Substitutions in a nanobody against the small subunit of 3-isopropylmalate dehydratase

The binder covers a patch of the bacterial 3-isopropylmalate dehydratase small subunit where a short helical stretch and its adjoining loop lie beside strands bearing arginine and tryptophan. All structures and outcomes here are computed, not measured by experiment.

The target sequence: MKELNPLHPVRGRAWVFGDDVNTDVIHPPSFFSLDREVVKRGLFHEFNPELQPAIVPGDMIIGGRNFGCGSSRETSIQSLLLNRIAAIVAVDFARIFYRSATNNALPCVSFADPADRHRIKAGQRIELDFDTWTLHTDADDHIALEPPGAFVQRIWRAGGLLEILDKREKIGSG

The starting binder, a 114-residue nanobody: QVQLQESGGGLVQAGGSLRLSCAASGSISRFIRAGWYRQAPGKQREFVAISSDNGAAHAGSVKGRFTISRDNAKNTVYLQMNSLEPEDTAVYYCNVDTERGEYWGQGTQVTVSA

Backbone model:
């Protein structure tokens, strides 16, 4: 079952990264597998193998510039989704990564002010509000985010690009 | 309602060890995640360690020196702190995530003298 509800606020703990987090950092090739559990366990494994076991559904990734750079890699998106990462908030994203994440309903949101990436610390509890486009911290900070265009928001709300195509009764052979 | 009580803090010389404990009481839901955070004077609260059912993660500044653990039968979370440095001086807070919400302890002072 896919979630078709409006974008509800998400809450979780922040895992903080710097600039140029590439697809090998997100998911190393040694964890390529048809076994979803292997793909899930590979999230950030060579960067910090302690990280994936500590992630709880709803947690968010905080990044800097050029998040998702490097080679296009489907398992990077798949691993993030399998670990139930609720969103990525960064200064900006590599174009192919952003498109792939969006098509799979993984929200990727930019800081309105790039310097605000430094106001979030690792392990801090945060809440992303998709109505006000703000990130709230447990230190009572309100951090402005850059709202994406309407079409991107529709994809996220529908649960992915394929969900939009199904709803429009895009009739082909199924 | 969950109440968290930290203990085990105090004054210790550099190179020493302390073990912090955080006992939970009250209407206890299952812990999804438990952790330790610290706040030094004039600084923001920072992550130290988190433990979930699947594992634990430690901040880079304490990795190899501090170890988080849990005793689920006692609803207690521990932080073993070895090779303490003056930079570890802070108030240490216990934090627990449950299905019903997040809870914080009152904090315990750790002071590491040179």
């Amino acid at each position: 079952m896919k979630e078709l509800n409006p974008l509800h606020p998400v809450r979780g703990r922040a895992w903080v990264f710097g600039d140029d987090v590439n697809t090998d950092v997100i998911h190393p090739p040694s964890f390529f597998s048809l076994d979803r559990e292997v793909v899930k366990r590979g999230l950030f494994h060579e960067f910090n193998p302690e990280l994936q076991p500590a992630i709880v559904p709803g947690d968010m990734i905080i990044g800097g510039r050029n998040f998702g750079c490097g080679s296009s890699r489907e398992t990077s998106i798949q691993s993030l989704l399998l670990n139930r990462i609720a969103a990525i908030v960064a200064v900006d994203f590599a174009r192919i990564f952003y498109r792939s994440a969006t098509n799979n309903a993984l929200p990727c949101v930019s800081f309105a002010d790039p310097a605000d990436r430094h106001r979030i610390k690792a392990g801090q509890r945060i809440e992303l509000d998709f109505d006000t486009w703000t990130l709230h911290t447990d230190a009572d900070d309100h951090i402005a985010l850059e709202p994406p265009g309407a079409f991107v928001q529709r994809i996220w709300r529908a649960g992915g690009l394929l969900e939009i195509l199904d709803k429009r009764e895009k009739i082909g052979s199924g | 309602q969950v109440q968290l009580q930290e203990s085990g803090g105090g004054l210790v010389q550099a190179g020493g060890s302390l073990r912090l404990s955080c006992a939970a009481s009250g209407s206890i839901s299952r812990f999804i995640r438990a952790g330790w955070y610290r706040q030094a004077p004039g600084k923001q609260r920072e992550f130290v360690a988190i433990s979930s059912d699947n594992g634990a993660a430690h901040a880079g500044s304490v990795k190899g020196r501090f170890t988080i653990s849990r005793d689920n039968a006692k609803n207690t979370v521990y932080l073993q702190m070895n090779s303490l440095e003056p930079e570890d001086t802070a108030v240490y807070y216990c934090n627990v995530d449950t299905e019903r919400g997040e809870y914080w302890g009152q904090g315990t002072q750790v002071t590491v003298s040179a």

Numbering runs sequentially along each chain, without an antibody scheme. Every substitution is in the binder, and each mutant is made from and compared with the baseline, the best design so far.

Binder Arg33, in CDR1, forms a salt bridge with target Asp59, hydrogen-bonds to the target's Ala54 backbone, and lies against its Val56 and like-charged Arg13. Binder Asn54, in CDR2, rests on target Pro53. What is the likely effect of Arg33→Leu/Asn54→Tyr?

Prediction: Likely a loss in binding. No reliable complex emerges. Leucine cannot supply arginine's polar bonds, though either substitution could be responsible.

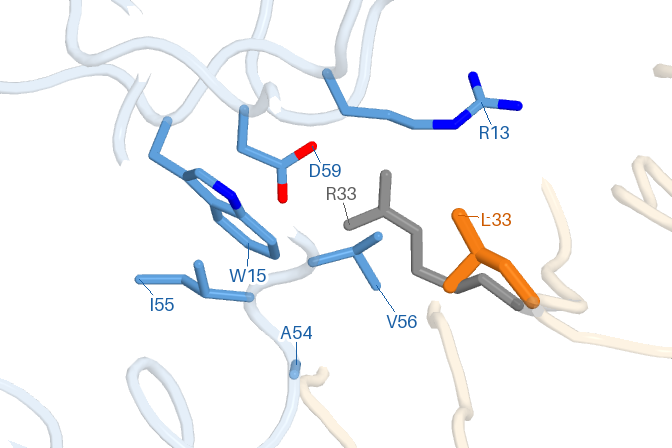
Arg33→Leu near target Arg13, Ala54, Val56 and Asp59, with the old side chain gray, the new one orange and target residues blue. The close-ups each come from a single predicted structure, whose polar contacts are dashed; the text follows the consensus of the predictions, so the two can differ.

Binder Ser52, in CDR2, hydrogen-bonds to the backbone of target Pro53, while Asp97, in CDR3, pairs with target Arg13 and Arg125. Is binding stronger or weaker with Ser52→Thr/Asp97→Glu?

Prediction: Much stronger, and this mutant becomes the baseline. Both residues keep their predecessors' bonds, and Thr52 also meets target Ala54. Threonine's extra methyl may improve packing and glutamate may reach the arginines more easily, but their contributions cannot be separated.

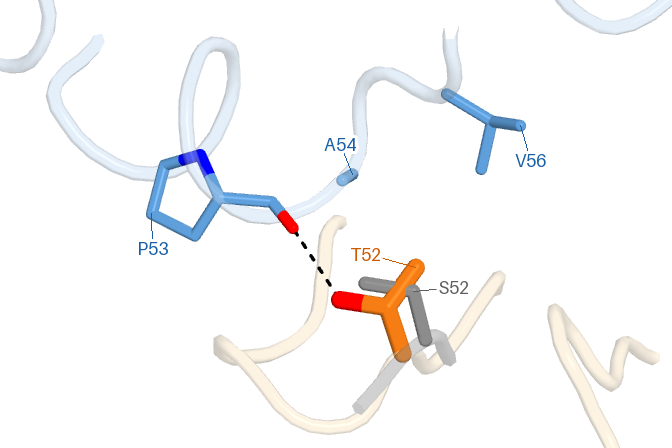
Ser52→Thr beside target Pro53, Ala54 and Val56.

Binder Ser29, in CDR1, has no lasting target contact, and binder Asn54 rests on target Pro53. How does Ser29→Gly/Asn54→Arg rate as a change to binding?

Prediction: Beneficial, most likely, and both substitutions are carried forward. Gly29 likewise has no steady partner. Arg54 still lies against target Pro53 and adds hydrogen bonds to the backbone of that residue and of target Ile55, plausibly because its long side chain brings donors within reach of carbonyl oxygens.

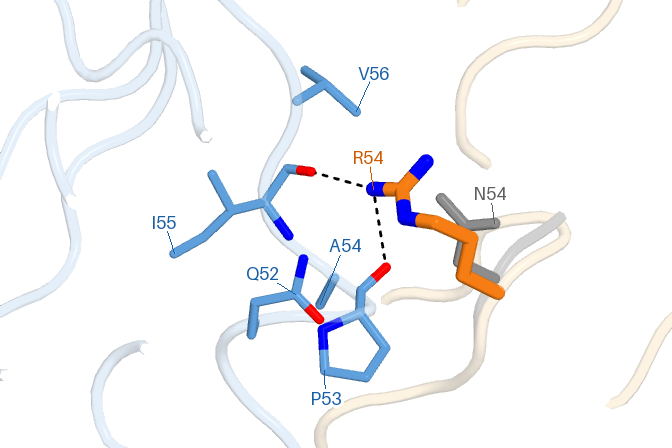
Asn54→Arg beside the target stretch from Gln52 to Val56.

Binder Arg54 now holds those backbone bonds. With Gly29 retained, does the reversal Arg54→Asn bind more tightly than the baseline?

Prediction: No, binding is expected to be weaker. Asn54 keeps only the packing against target Pro53. This isolates position 54 and supports arginine as the source of the preceding gain, so it stays.

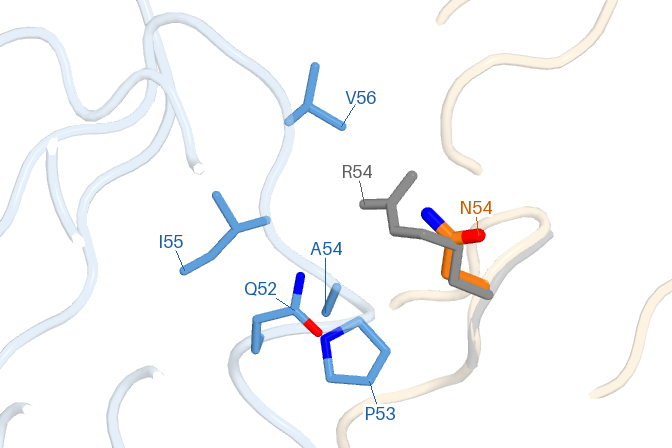
Arg54→Asn near target Pro53 and Ile55.

Binder Gly55, in CDR2, just grazes target Pro53. What is the likely effect of Gly55→Arg?

Prediction: Likely a large loss in binding. The model finds no dependable placement. So slight a contact does not explain this, but the loop may need glycine's small size or backbone freedom.

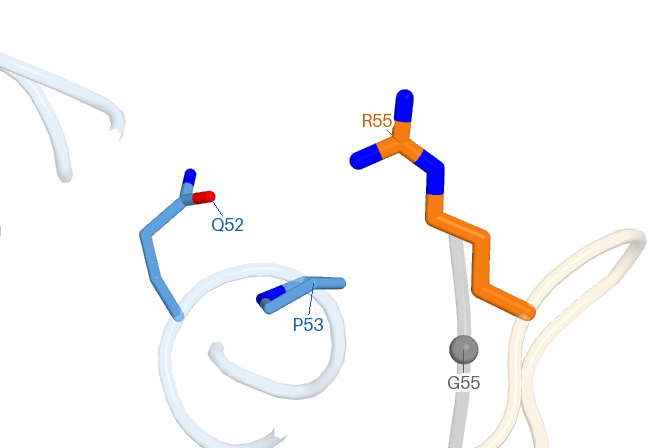
Gly55→Arg beside target Gln52 and Pro53.

Binder Ile50, in CDR2, sits against target Trp15, and Glu102, in CDR3, forms salt bridges with target Arg13 and Arg125. Which word fits binding after Ile50→Asn/Glu102→Asp, stronger or weaker?

Prediction: Weaker, by a wide margin. Asn50 touches target Ala54 instead of Trp15. Asp102 keeps the bridge to target Arg13, but merely touches Arg125 and lies near the target's like-charged Asp138. The framework shifts too, with binder Tyr37 losing its hydrogen bonds to target Arg13 and Gly123. Lost nonpolar packing and a shorter acid may both contribute.

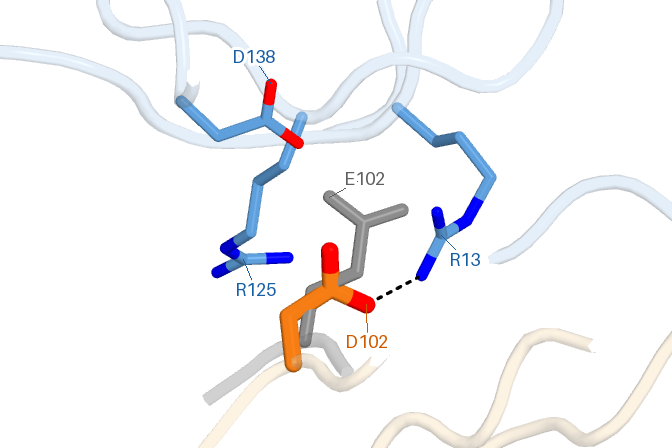
Glu102→Asp among target Arg13, Arg125 and Asp138.

Binder Arg33 bonds to target Asp59 and Ala54, while binder Thr52 engages target Pro53 and Ala54. How does Arg33→Asn/Thr52→Ser rate?

Prediction: Very harmful to binding, most likely. The mutant has no convincing docked arrangement. Asparagine lacks arginine's reach and charge, and serine lacks threonine's methyl, so both could cost something.

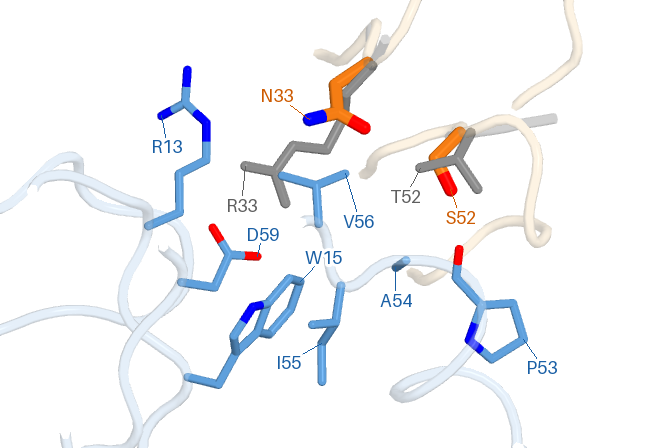
Arg33→Asn/Thr52→Ser near target Arg13, Pro53, Ala54 and Asp59.

Binder Ile32, in CDR1, leans on target Val56, and binder Glu97 pairs with target Arg13 and Arg125. Does Ile32→Val/Glu97→Thr bind more tightly than the baseline?

Prediction: No, computed binding is far weaker. The complex is too uncertain to assign contacts. Removing an acid from beside the arginines is a plausible cause, although the smaller valine may also pack less well.

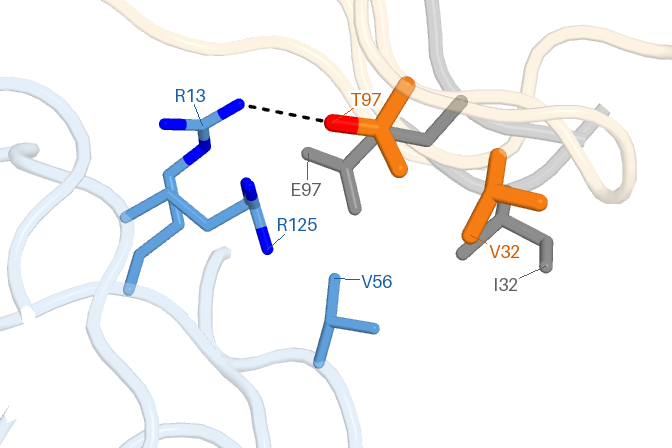
Ile32→Val/Glu97→Thr with target Arg13, Val56 and Arg125.

Binder Ala56, in CDR2, only brushes target Glu50. What is the likely effect of Ala56→Arg?

Prediction: Likely a large loss in binding. Despite its opposite charge, Arg56 forms no salt bridge with that glutamate. Elsewhere, binder Tyr37 loses its bond to the target's Gly123 backbone, and binder Phe47 leaves target Ala122 and Gly123. The larger residue may disturb how the whole nanobody sits.

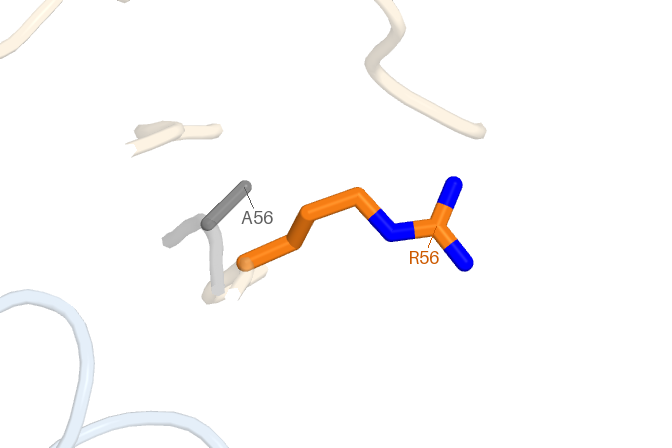
Ala56→Arg, with no target residue close enough to be drawn.

Binder Arg33 pairs with target Asp59 but lies near positive target Arg13, which binder Glu97 engages along with target Arg125. Is binding stronger or weaker with Arg33→Glu/Glu97→Gln?

Prediction: Much weaker. Glu33 forms salt bridges with both target arginines but gives up target Ala54, Val56 and Asp59. Gln97 touches and hydrogen-bonds to target Arg125, and the framework's contacts with target Gly123 disappear. The new charge pairs apparently cannot make up for what is lost.

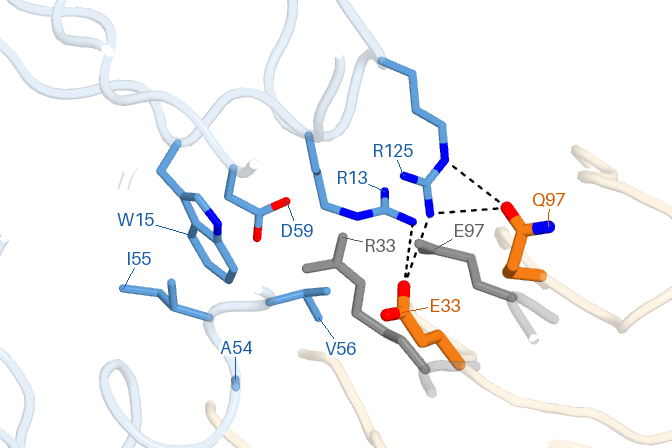
Arg33→Glu/Glu97→Gln among target Arg13, Val56, Asp59 and Arg125.

Binder Arg33 and Arg54 together hydrogen-bond to the target backbone from Pro53 to Ile55. How does Arg33→Tyr/Arg54→Tyr rate?

Prediction: Most likely very harmful to binding. The nanobody docks differently, with Tyr33 against target Phe151, Ile164 and Lys167, and Tyr54 in a patch including target Tyr98, Arg99 and Phe151. The rings probably cannot sustain the original polar network, and contacts elsewhere need not mean a better interface.

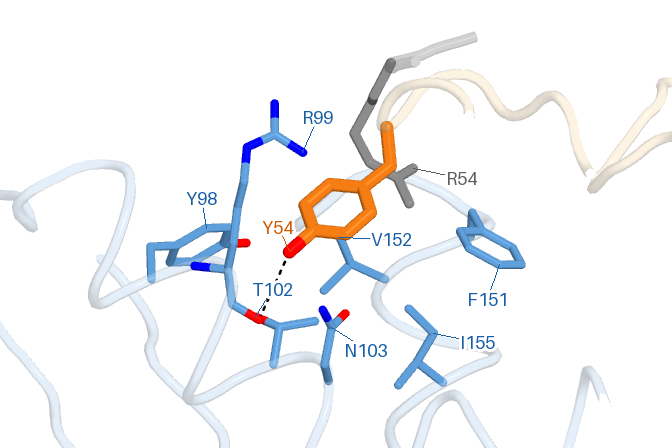
Arg54→Tyr with target Tyr98, Arg99, Thr102 and Phe151.

Binder Arg33 reaches target Asp59, while binder Gly55 skims target Pro53. Does Arg33→Ser/Gly55→Asp bind more tightly than the baseline?

Prediction: No, binding is expected to be far weaker. No trustworthy placement is found. Serine cannot replace the salt bridge, and aspartate may strain a loop suited to glycine; either might suffice.

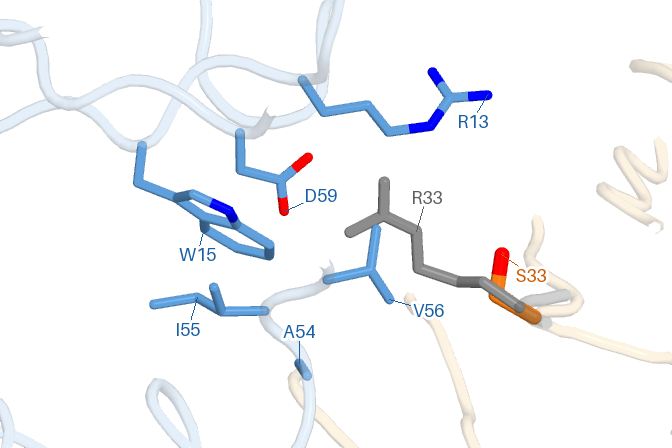
Arg33→Ser near target Arg13, Val56 and Asp59.

Binder Arg33 combines its positive charge with a hydrogen bond to target Ala54 and packing against target Arg13 and Val56. What is the likely effect of Arg33→Lys?

Prediction: Likely a large loss in binding. The model cannot place the mutant with confidence. This single substitution suggests that charge alone is insufficient: arginine's flat guanidinium group can stack and donate hydrogen bonds in a geometry that lysine cannot copy.

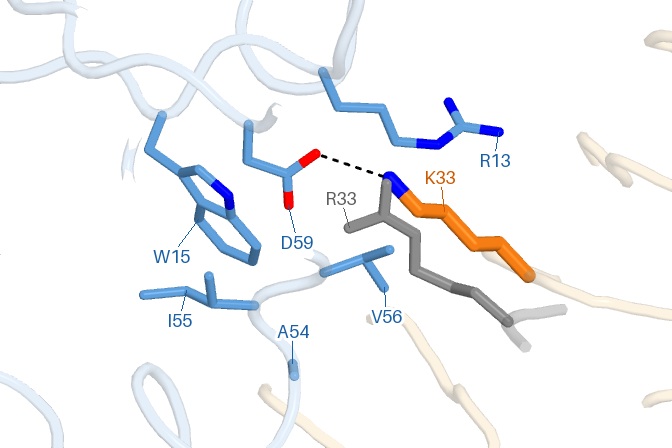
Arg33→Lys among target Arg13, Ala54, Val56 and Asp59.

Binder Ile32 contacts target Val56, and binder Ala56 scarcely reaches target Glu50. Which describes binding after Ile32→Trp/Ala56→Tyr, stronger or weaker?

Prediction: Far weaker. No well-defined complex results. Either large ring might crowd its loop, and crowding at binder position 56 would agree with the arginine result there.

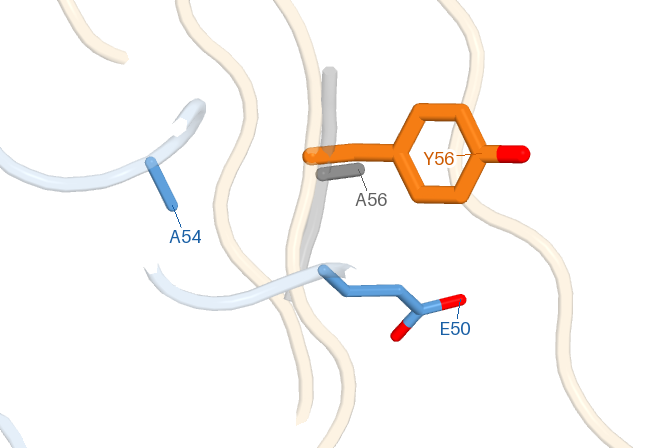
Ala56→Tyr near target Glu50 and Ala54.

Binder His58, in CDR2, hydrogen-bonds to target Glu50 through both its backbone and its side chain. How does His58→Ser rate?

Prediction: Very harmful to binding, most likely. Ser58 hardly meets the glutamate, and binder Tyr37 loses its bond to target Gly123. Serine is probably too short to replace histidine, and the loss of the backbone bond suggests that the segment shifts.

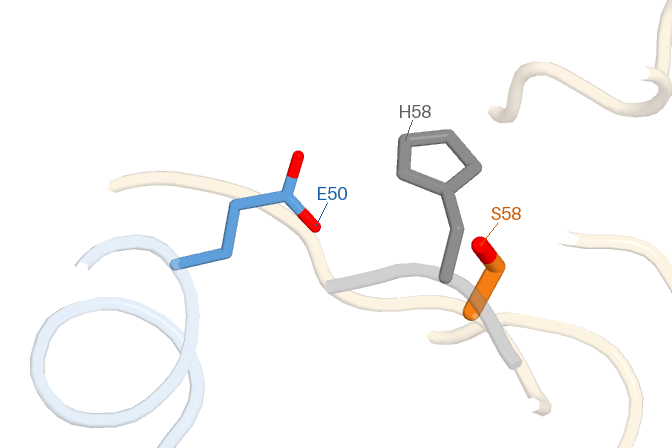
His58→Ser beside target Glu50.

Binder Thr52 and Arg54 both hydrogen-bond to the backbone of target Pro53, with Arg54 also reaching target Ile55. Does Thr52→Val/Arg54→Lys bind more tightly than the baseline?

Prediction: No, modelled binding is far weaker. The binder's position becomes uncertain. Valine keeps threonine's shape without its hydroxyl, and lysine keeps arginine's charge with fewer donors, so lost hydrogen bonding at either position is a reasonable inference.

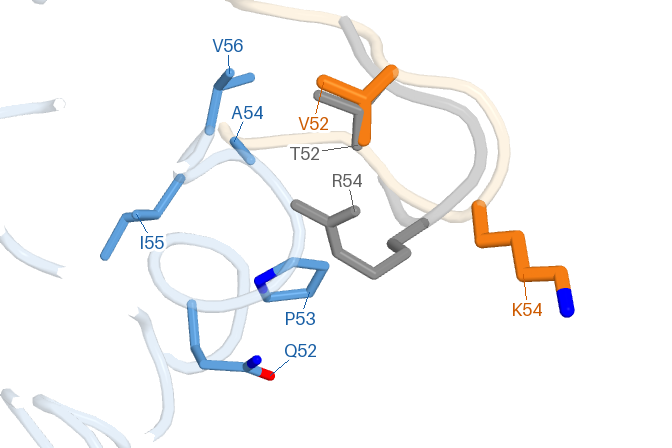
Thr52→Val/Arg54→Lys along the target stretch from Gln52 to Val56.

Binder Ala57, in CDR2, nestles against target Trp15 and Glu50. What is the likely effect of Ala57→Val?

Prediction: Likely a gain in binding, and the mutant becomes the baseline. Val57 keeps both contacts and adds target Ala54, while binder Glu102 gains packing against target Arg125. Valine's extra methyl groups seem to fill spare room between the target's strand and helix.

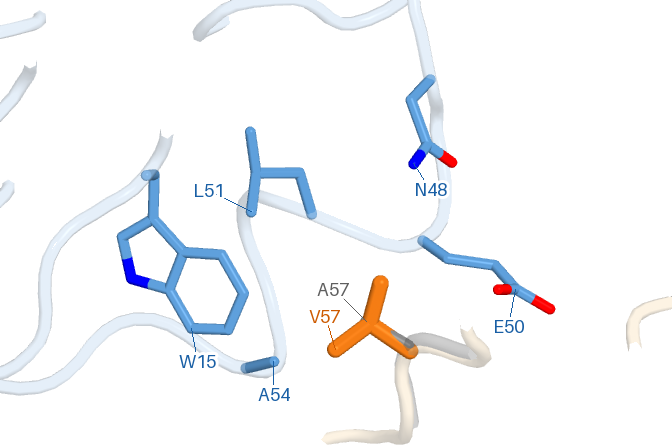
Ala57→Val among target Trp15, Glu50 and Ala54.

The best design overall carries Ser29→Gly/Ser52→Thr/Asn54→Arg/Ala57→Val/Asp97→Glu. It is predicted to bind far better than the starting nanobody, through a confidently modelled interface.

Its sequence: QVQLQESGGGLVQAGGSLRLSCAASGSIGRFIRAGWYRQAPGKQREFVAISTDRGAVHAGSVKGRFTISRDNAKNTVYLQMNSLEPEDTAVYYCNVETERGEYWGQGTQVTVSA

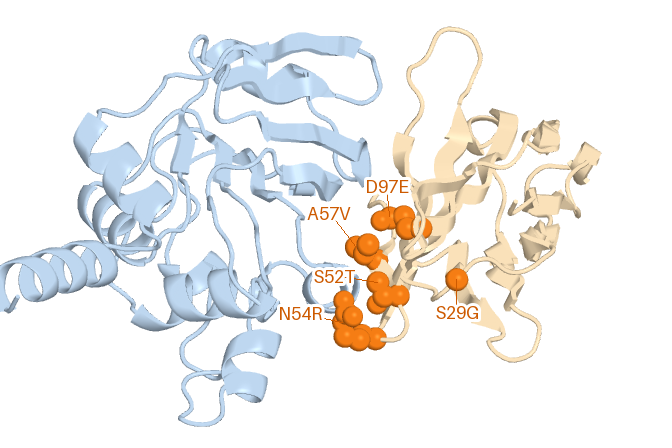
The final complex, with the target pale blue, the binder pale orange and side chains that differ from the start as orange spheres.

Against this target, the predictions favor a binder that hydrogen-bonds to the target backbone from Pro53 to Ile55, using arginines at binder positions 33 and 54 and a hydroxyl at 52, threonine in the best design. Arg33 also pairs with target Asp59, and even lysine does not replace it. Glutamates at binder positions 97 and 102 suit target Arg13 and Arg125, although neither is tested alone, and histidine at 58 holds target Glu50.

The favored packing is modest in size: binder Ile50 and Val57 against target Trp15, and binder Ile32 against target Val56, with framework Tyr37 and Phe47 seated by target Gly123. The predictions argue against enlarging binder positions 55 and 56, shortening or neutralizing the CDR3 acids, and trading established backbone hydrogen bonds for a tempting charge pair or aromatic ring.